Target, a contact-dependent growth inhibition immunity protein from Dickeya zeae: MTTFRQLVGNFYKSKEAEQNSSLDMWFESVLDVPIDSLALKDLCRAIRQKVYVNQLIPRALSVLTEDPLAGEYYDGELVAALSTLDNDDLASSKEAFIKIKNIIDSIDVTELNEKMRIDITKIKLMIP

Starting minibinder, 63 residues: MTISEYLDISEALTIAINIVAQQPPSEENEKVLKILEEAKEYLEKNSGFEGFSYEEFIRIILQ

Predicted starting complex, target first:
């Protein structure tokens, strides 16, 4: 039951008096949430922001297995988030990411908008 | 600008761009999408923080 608080360790400061960004407030709001239980919007944001990505990939795989076009703000939001990663981001989650690529390879793109097609193509070209 | 301001703006623009990109095609939606994409490109090229993420901010504050 891994949390971001456990991953950042003892030196992380929770600065109530000096919080001055919406991302700081967001990170505080998910700090104690088990990563396996992250809401879809928070999972997508954490991946976009590259916060402990290797820990997030198994959760992303689970979500995509149920819905390959999963998203909260828009369809394909999780795929879009994953498309921003590079090989260094995936160093210890390669096996799970390969399973994600297999799911994405099976998506029928004929009815998808251009941005979704670009995101899918980026993931297909990744070599974890 | 600060790294925190960059990250907030970049995140907001990313979400907005993707929401508009899913709207039914129209001349109006294409114009709005172009405006947002140009704003994001300007931010990336002029902020000094192109490509930064919240993970990099955490690394800075944990040092």
């Amino acid at each position: 039951m891994t949390t971001f608080r456990q991953l950042v360790g003892n030196f992380y400061k929770s600065k109530e008096a000096e919080q001055n960004s919406s991302l700081d407030m967001w990170f505080e709001s998910v700090l104690d949430v088990p990563i396996d239980s992250l809401a879809l919007k928070d999972l997508c944001r954490a991946i976009r922001q590259k916060v402990y990505v290797n820990q997030l990939i198994p959760r992303a795989l689970s979500v995509l297995t149920e819905d390959p076009l999963a998203g909260e703000y828009y369809d394909g939001e999780l795929v879009a988030a994953l498309s921003t990663l590079d090989n260094d981001d995936l160093a210890s989650s390669k096996e799970a990411f390969i399973k994600i690529k297999n799911i994405i390879d099976s998506i029928d793109v004929t009815e998808l908008n251009e941005k979704m097609r670009i995101d899918i193509t980026k993931i297909k070209l990744m070599i974890p | 600008m600060t790294i925190s301001e960059y990250l907030d703006i970049s995140e907001a623009l990313t979400i907005a761009i993707n929401i508009v990109a899913q709207q039914p095609p129209s001349e109006e939606n294409e114009k709005v999408l172009k405006i947002l994409e140009e704003a994001k490109e300007y931010l990336e090229k002029n902020s000094g923080f192109e490509g930064f993420s919240y993970e990099e901010f955490i690394r800075i504050i944990l040092q």

Binder helix 1 lay along a largely polar stretch of the target, from Ser21 and Ser22 past Arg45 and Arg48 to Tyr73, Tyr74 and Lys115. Binder helix 3 and the preceding loop met target Gln49–Val51 and a hydrophobic patch including Tyr12, Leu23 and Phe27. All structures and binding outcomes were computer predictions, not measurements. Each design was compared with the parent sequence, the best so far. Edited residues belong to the binder, and their contact partners to the target.

The first design combined Leu7→Tyr and Asp8→Ala. Leu7 had grazed Leu23 and Gln49, while Asp8 had hydrogen-bonded to Ser22 and the backbone of Ser22 and Leu23. With these edits applied, predicted binding fell sharply. The binder could not be placed reliably, so loss of the aspartate's bonds was only a possible cause.

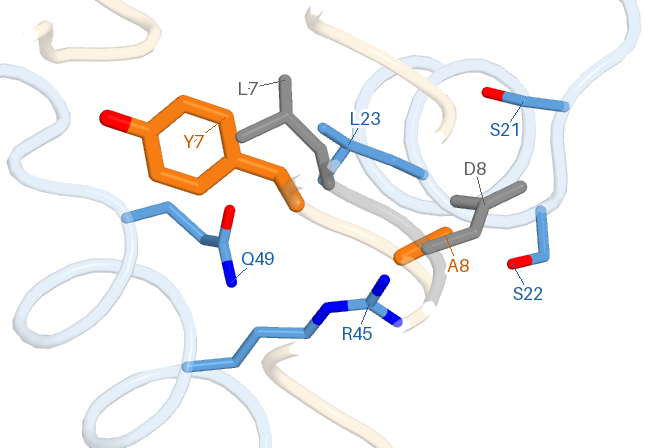
Leu7→Tyr and Asp8→Ala near target Ser22, Leu23 and Gln49, with old side chains gray, new ones orange and target residues blue. The close-ups each come from a single predicted structure, whose polar contacts are dashed; the description keeps to bonds found in a majority of the models.

Asp8→Thr altered the same hydrogen-bonding residue, alongside Phe57→Val, where the ring had brushed Asp24. The pair was a large setback for modelled binding. Thr8 scarcely reached Ser22 and Leu23, and Val57 had no stable partner. Threonine probably could not replace a carboxylate in accepting backbone hydrogen bonds.

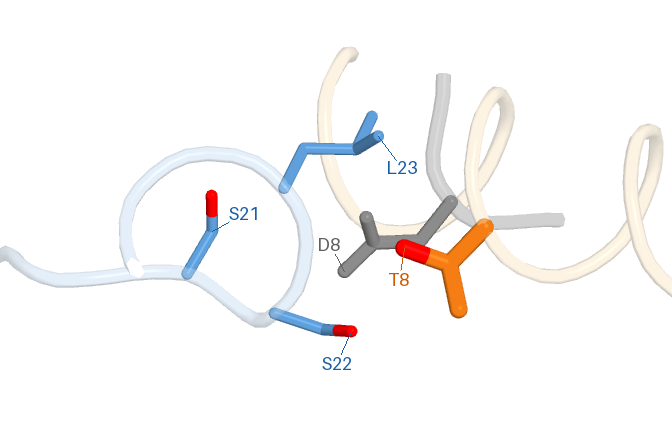
Asp8→Thr beside target Ser21, Ser22 and Leu23.

Glu11→Asp and Ile15→Val shortened two side chains. Glu11 had formed salt bridges with Arg45 and Arg48 and a hydrogen bond with Gln49; Ile15 had rested on Tyr73. For this variant, predicted affinity declined. The salt bridges and Tyr73 contact survived, but Asp11 neither bonded to Gln49 nor packed against Arg45, suggesting that reach mattered as well as charge.

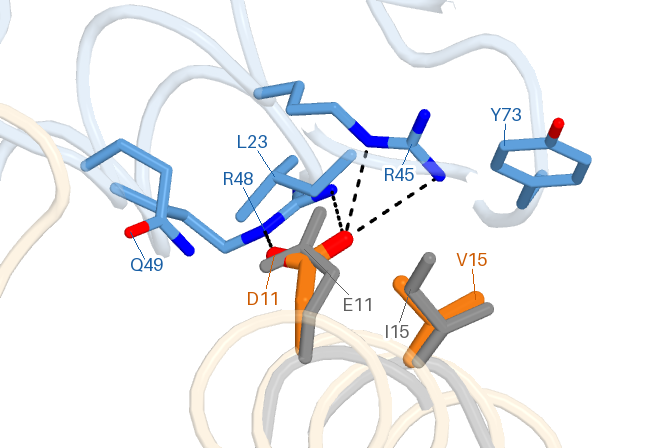
Glu11→Asp and Ile15→Val with target Arg45, Arg48, Gln49 and Tyr73.

Asn18→Gln came with Ile61→Thr. Asn18 had hydrogen-bonded to Tyr74 and touched Lys115, and Ile61 had leaned on Tyr12. This design was expected to bind far less tightly than the parent sequence. Gln18 kept only packing against Tyr74, and Thr61 made no lasting contact. Either loss could have been responsible.

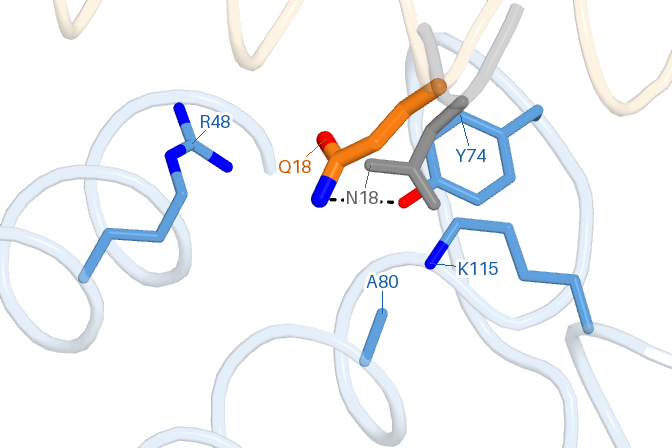
Asn18→Gln among target Arg48, Tyr74 and Lys115.

Asn18→Gln was then paired with Ile58→Gln, at a residue that had nestled against Phe27 and Val51. In computed binding, the parent sequence had a large advantage. The binder shifted, Gln18 again lay against Tyr74 alone, and Gln58 merely grazed Tyr52. A polar amide probably suited the hydrophobic patch poorly.

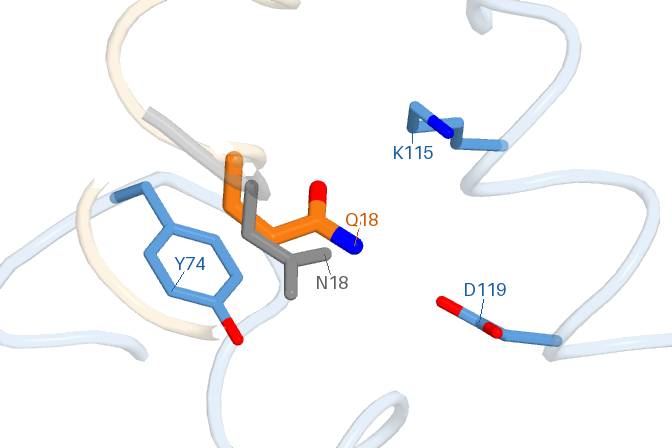
Asn18→Gln with target Tyr74, Lys115 and Asp119.

Ile15→Tyr and Ile58→Phe put rings where isoleucines had met Tyr73 and the Phe27–Val51 pair, respectively. With both applied, predicted binding dropped steeply. Tyr15 stayed on Tyr73, while Phe58 reached Val8, Tyr12 and Phe27 but left Val51. Binder Tyr54 lost a backbone bond to Gln49, so the added bulk may have disturbed the fit.

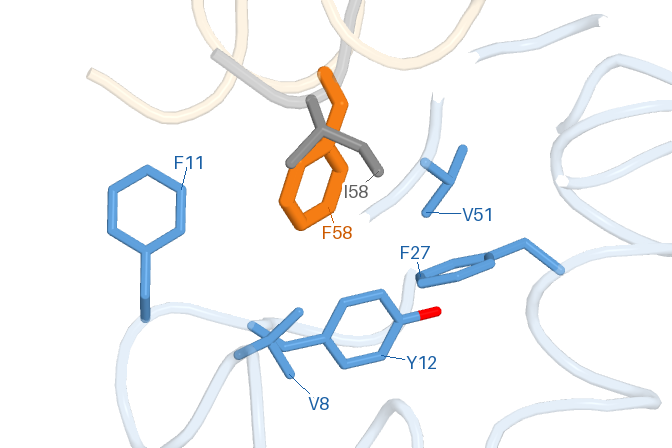
Ile58→Phe among target Val8, Tyr12, Phe27 and Val51.

Glu11→Gln and Glu55→Lys replaced the arginine-pairing acid and another that had lain against Lys50, its backbone bonded to Gln49. Together they were a major setback for predicted binding. Lys55 kept those contacts and gained a salt bridge with Asp89. Gln11 touched Arg45 and hydrogen-bonded to Arg48, probably a poor substitute for charge pairing.

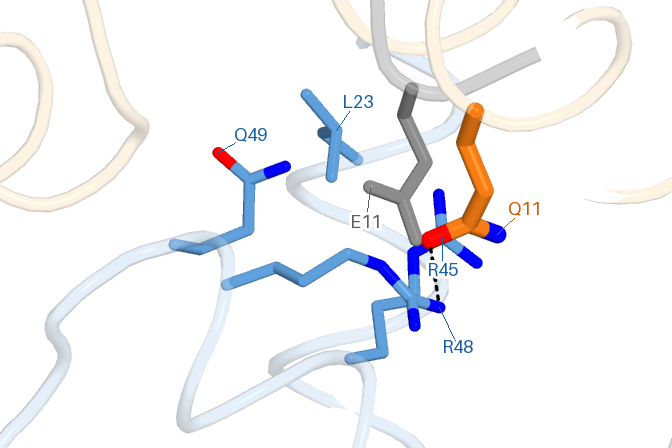
Glu11→Gln facing target Arg45, Arg48 and Gln49.

Asn18→Gly removed the side chain contacting Tyr74 and Lys115, and Gln22→Asp changed one that had touched Tyr74 and Asp75 and bonded to the latter's backbone. Predicted affinity held roughly steady, and the parent sequence was kept. Gly18 skimmed Tyr74 and Asp22 rested against it. The salt bridge to target Arg45 passed from binder Glu11 to Asp8, a rearrangement that perhaps offset the losses.

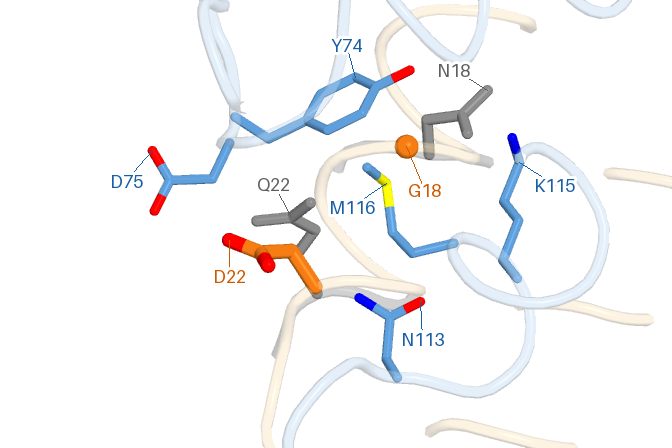
Asn18→Gly and Gln22→Asp near target Tyr74, Asp75 and Lys115.

Gln22→Asp, beside Tyr74 and Asp75, was next combined with Glu55→Gln, beside Gln49 and Lys50. This design was expected to bind more tightly, and it became the parent sequence. Asp22 kept the bond to the Asp75 backbone despite the nearby like charge. Gln55 added contact with Val51 and a hydrogen bond to the Tyr52 backbone, a plausible source of the gain, although neither edit was tested alone.

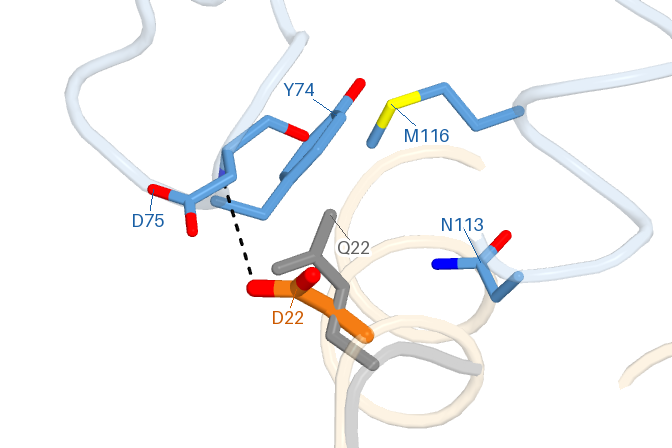
Gln22→Asp beside target Tyr74, Asp75 and Asn113.

Asn18→Met and Ala21→Ser changed two neighbours of target Lys115, to which Asn18 was now hydrogen-bonded. The computed binding comparison strongly favored the parent sequence. Met18 lay against Arg48 and Tyr74, and binder Ser21 stayed on Lys115. Binder Ile15 and Ile19 both left Tyr73, suggesting that this part of the helix sat less snugly.

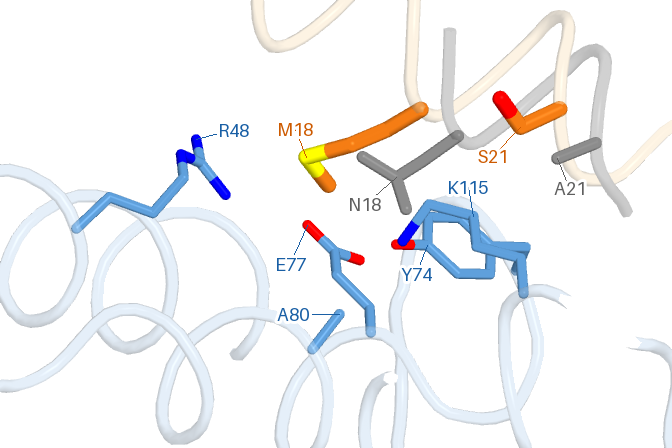
Asn18→Met and Ala21→Ser with target Arg48, Tyr74 and Lys115.

Glu11→Asp, at the arginine pair, was joined by Phe57→Tyr, at the faint Asp24 contact. When these were applied, predicted binding went down. Tyr57 remained peripheral, while Asp11 kept both salt bridges but lost the Gln49 bond and its packing, again suggesting too short a side chain.

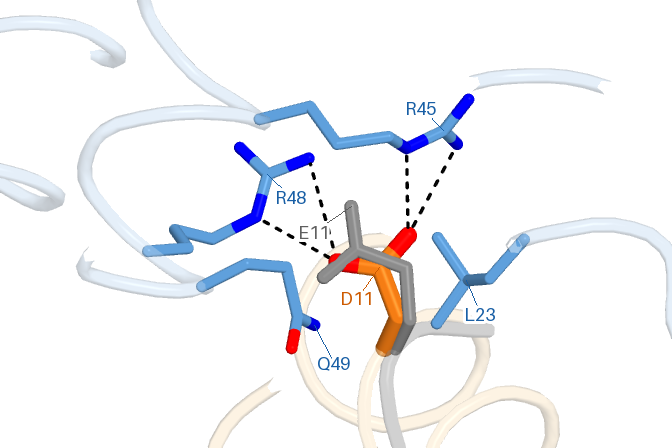
Glu11→Asp with target Leu23, Arg45, Arg48 and Gln49.

Asp8→Asn and Asn18→Asp swapped acid and amide at residues bonded to the Ser22–Leu23 backbone and Lys115, respectively. The exchange was a severe setback for modelled binding. Asn8 bonded to the Ser22 side chain and Leu23 backbone but not the Ser22 backbone, and Asp18 bonded to Tyr74 instead of Lys115. Position 8 may need its charge, though these modest contact changes did not explain so large a drop.

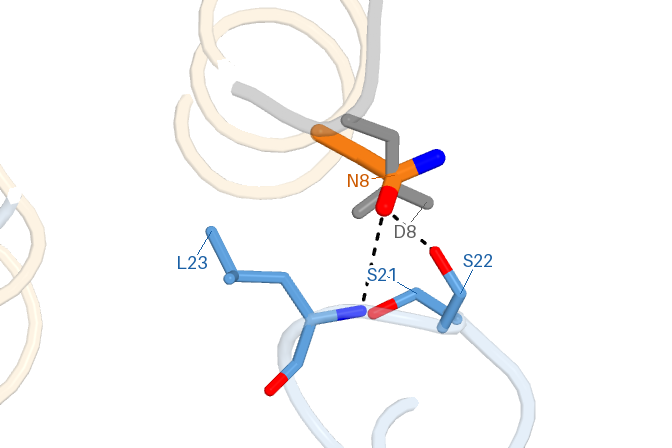
Asp8→Asn beside target Ser21, Ser22 and Leu23.

Asp8→Pro, at the same backbone site, accompanied Tyr54→Lys. Tyr54 had sat among Leu23, Phe27 and Val51, bonding to Asp24 through its hydroxyl and Gln49 through its backbone. For this variant, predicted affinity declined steeply. No dependable binding arrangement emerged. Proline may have distorted helix 1, and lysine was unlikely to reproduce the ring's packing.

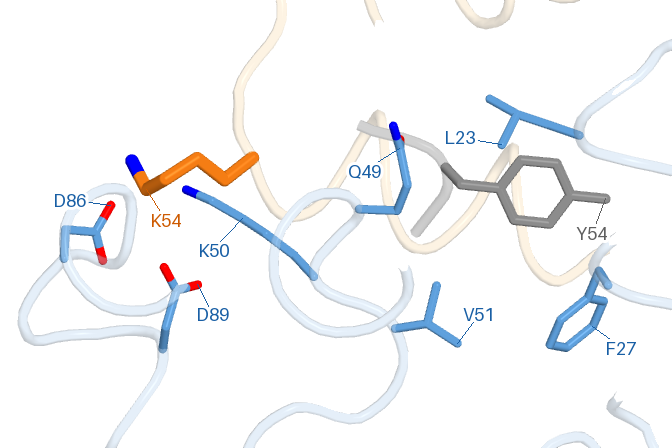
Tyr54→Lys, overlaid on the parent's pose, near target Leu23, Phe27, Gln49 and Val51.

Asn18→Gly and Tyr54→Phe removed the amide bonded to Lys115 and the hydroxyl bonded to Asp24. The design was expected to bind less tightly than the parent sequence. Gly18 made only glancing contacts, and Phe54 retained just Val51. Because glycine had been tolerated earlier, the missing hydroxyl, which may have positioned the ring, was the likelier cause.

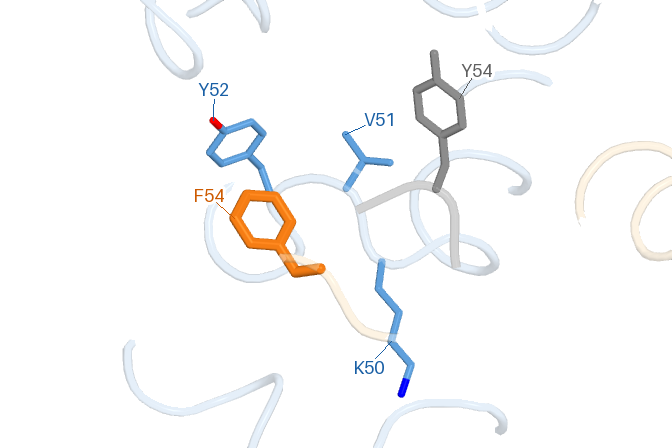
Tyr54→Phe near target Lys50, Val51 and Tyr52, with the parent overlaid on the new pose.

Asn18→Ile again replaced the partner of Lys115, while Ser53→His changed a loop residue bonded to the Gln49 backbone. In predicted binding, the advantage lay heavily with the parent sequence. His53 touched Gln49 and Lys50 without that bond, Ile18 met only Tyr74, and binder Ile15 and Ile19 left Tyr73. Either position may have had little room for bulk.

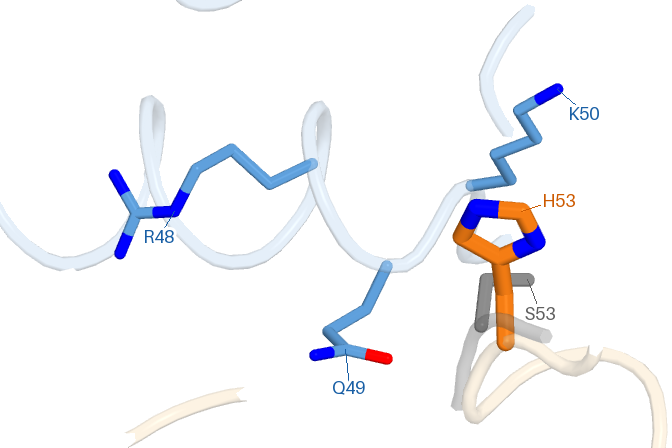
Ser53→His beside target Arg48, Gln49 and Lys50.

Asp8→Gly and Tyr54→His changed the residues bonded to the Ser22–Leu23 backbone and Asp24. With both in place, computed binding fell greatly. Gly8 hardly met the target, and His54 moved to Tyr52, bonding to its backbone. Each helix had probably lost an anchor.

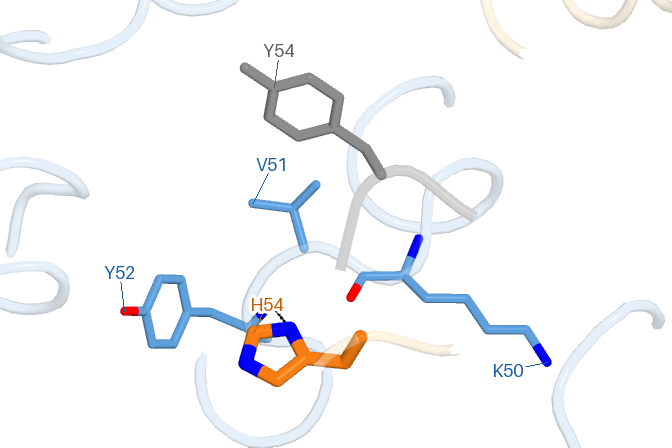
Tyr54→His near target Lys50, Val51 and Tyr52, with the parent superposed on the new pose.

Tyr54→His was also combined with Gln55→Ser, altering neighbours that had together contacted the hydrophobic patch and Gln49–Tyr52. This was a large setback for predicted binding. The binder shifted, His54 settled against Lys50 and Val51, and Ser55 had no steady partner. Histidine again appeared unable to fill the tyrosine's site.

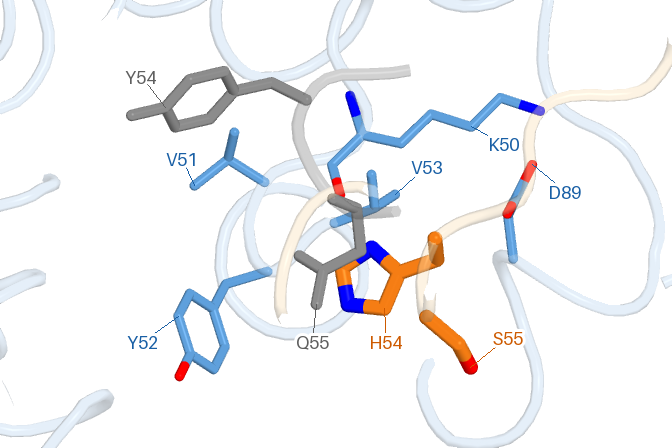
Tyr54→His and Gln55→Ser near target Lys50, Val51 and Tyr52, with the parent overlaid on the new pose.

Asn18→Gly and Gln55→Met replaced the amides bonded to Lys115 and the Tyr52 backbone. For this variant, predicted affinity improved, and both edits were kept. Gly18 only brushed Tyr74 and Lys115. Met55 preserved the backbone bond to Gln49 and lay along Lys50, Val51 and Tyr52, a surface that probably suited its flexible, nonpolar side chain.

This design was the best overall, carrying Asn18→Gly, Gln22→Asp and Glu55→Met, with a confidently modelled interface and far better predicted binding than the start. The design with only the first two edits had roughly matched the start, which pointed to Met55 as the decisive difference in that background.

Final sequence: MTISEYLDISEALTIAIGIVADQPPSEENEKVLKILEEAKEYLEKNSGFEGFSYMEFIRIILQ

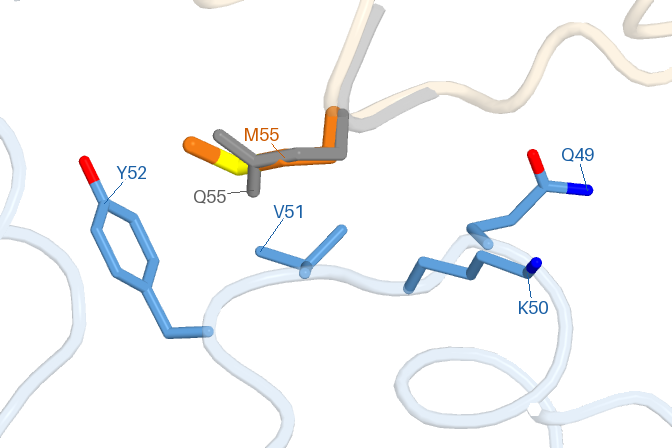
Gln55→Met along target Gln49, Lys50, Val51 and Tyr52.



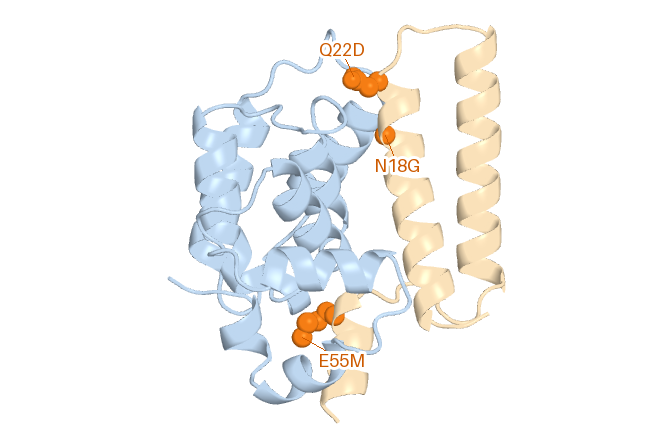
The final complex, with the target pale blue, the binder pale orange and side chains that differ from the start as orange spheres.

On binder helix 1, the predictions favored aspartate at position 8 for the target's Ser22–Leu23 backbone, and glutamate at 11, long enough to reach Arg45, Arg48 and Gln49. Isoleucines at 15 and 19 covered target Tyr73, while glycine at 18 and aspartate at 22 were accommodated. Around helix 3, they favored a small hydrogen-bonding serine at 53, tyrosine at 54 for both the hydrophobic patch and target Asp24, methionine at 55, and isoleucines at 58 and 61. They argued against neutralizing position 8 or 11, shortening Glu11, replacing Tyr54, enlarging position 18 or 53, and putting polar or aromatic residues at 58, although each caution rested on paired edits.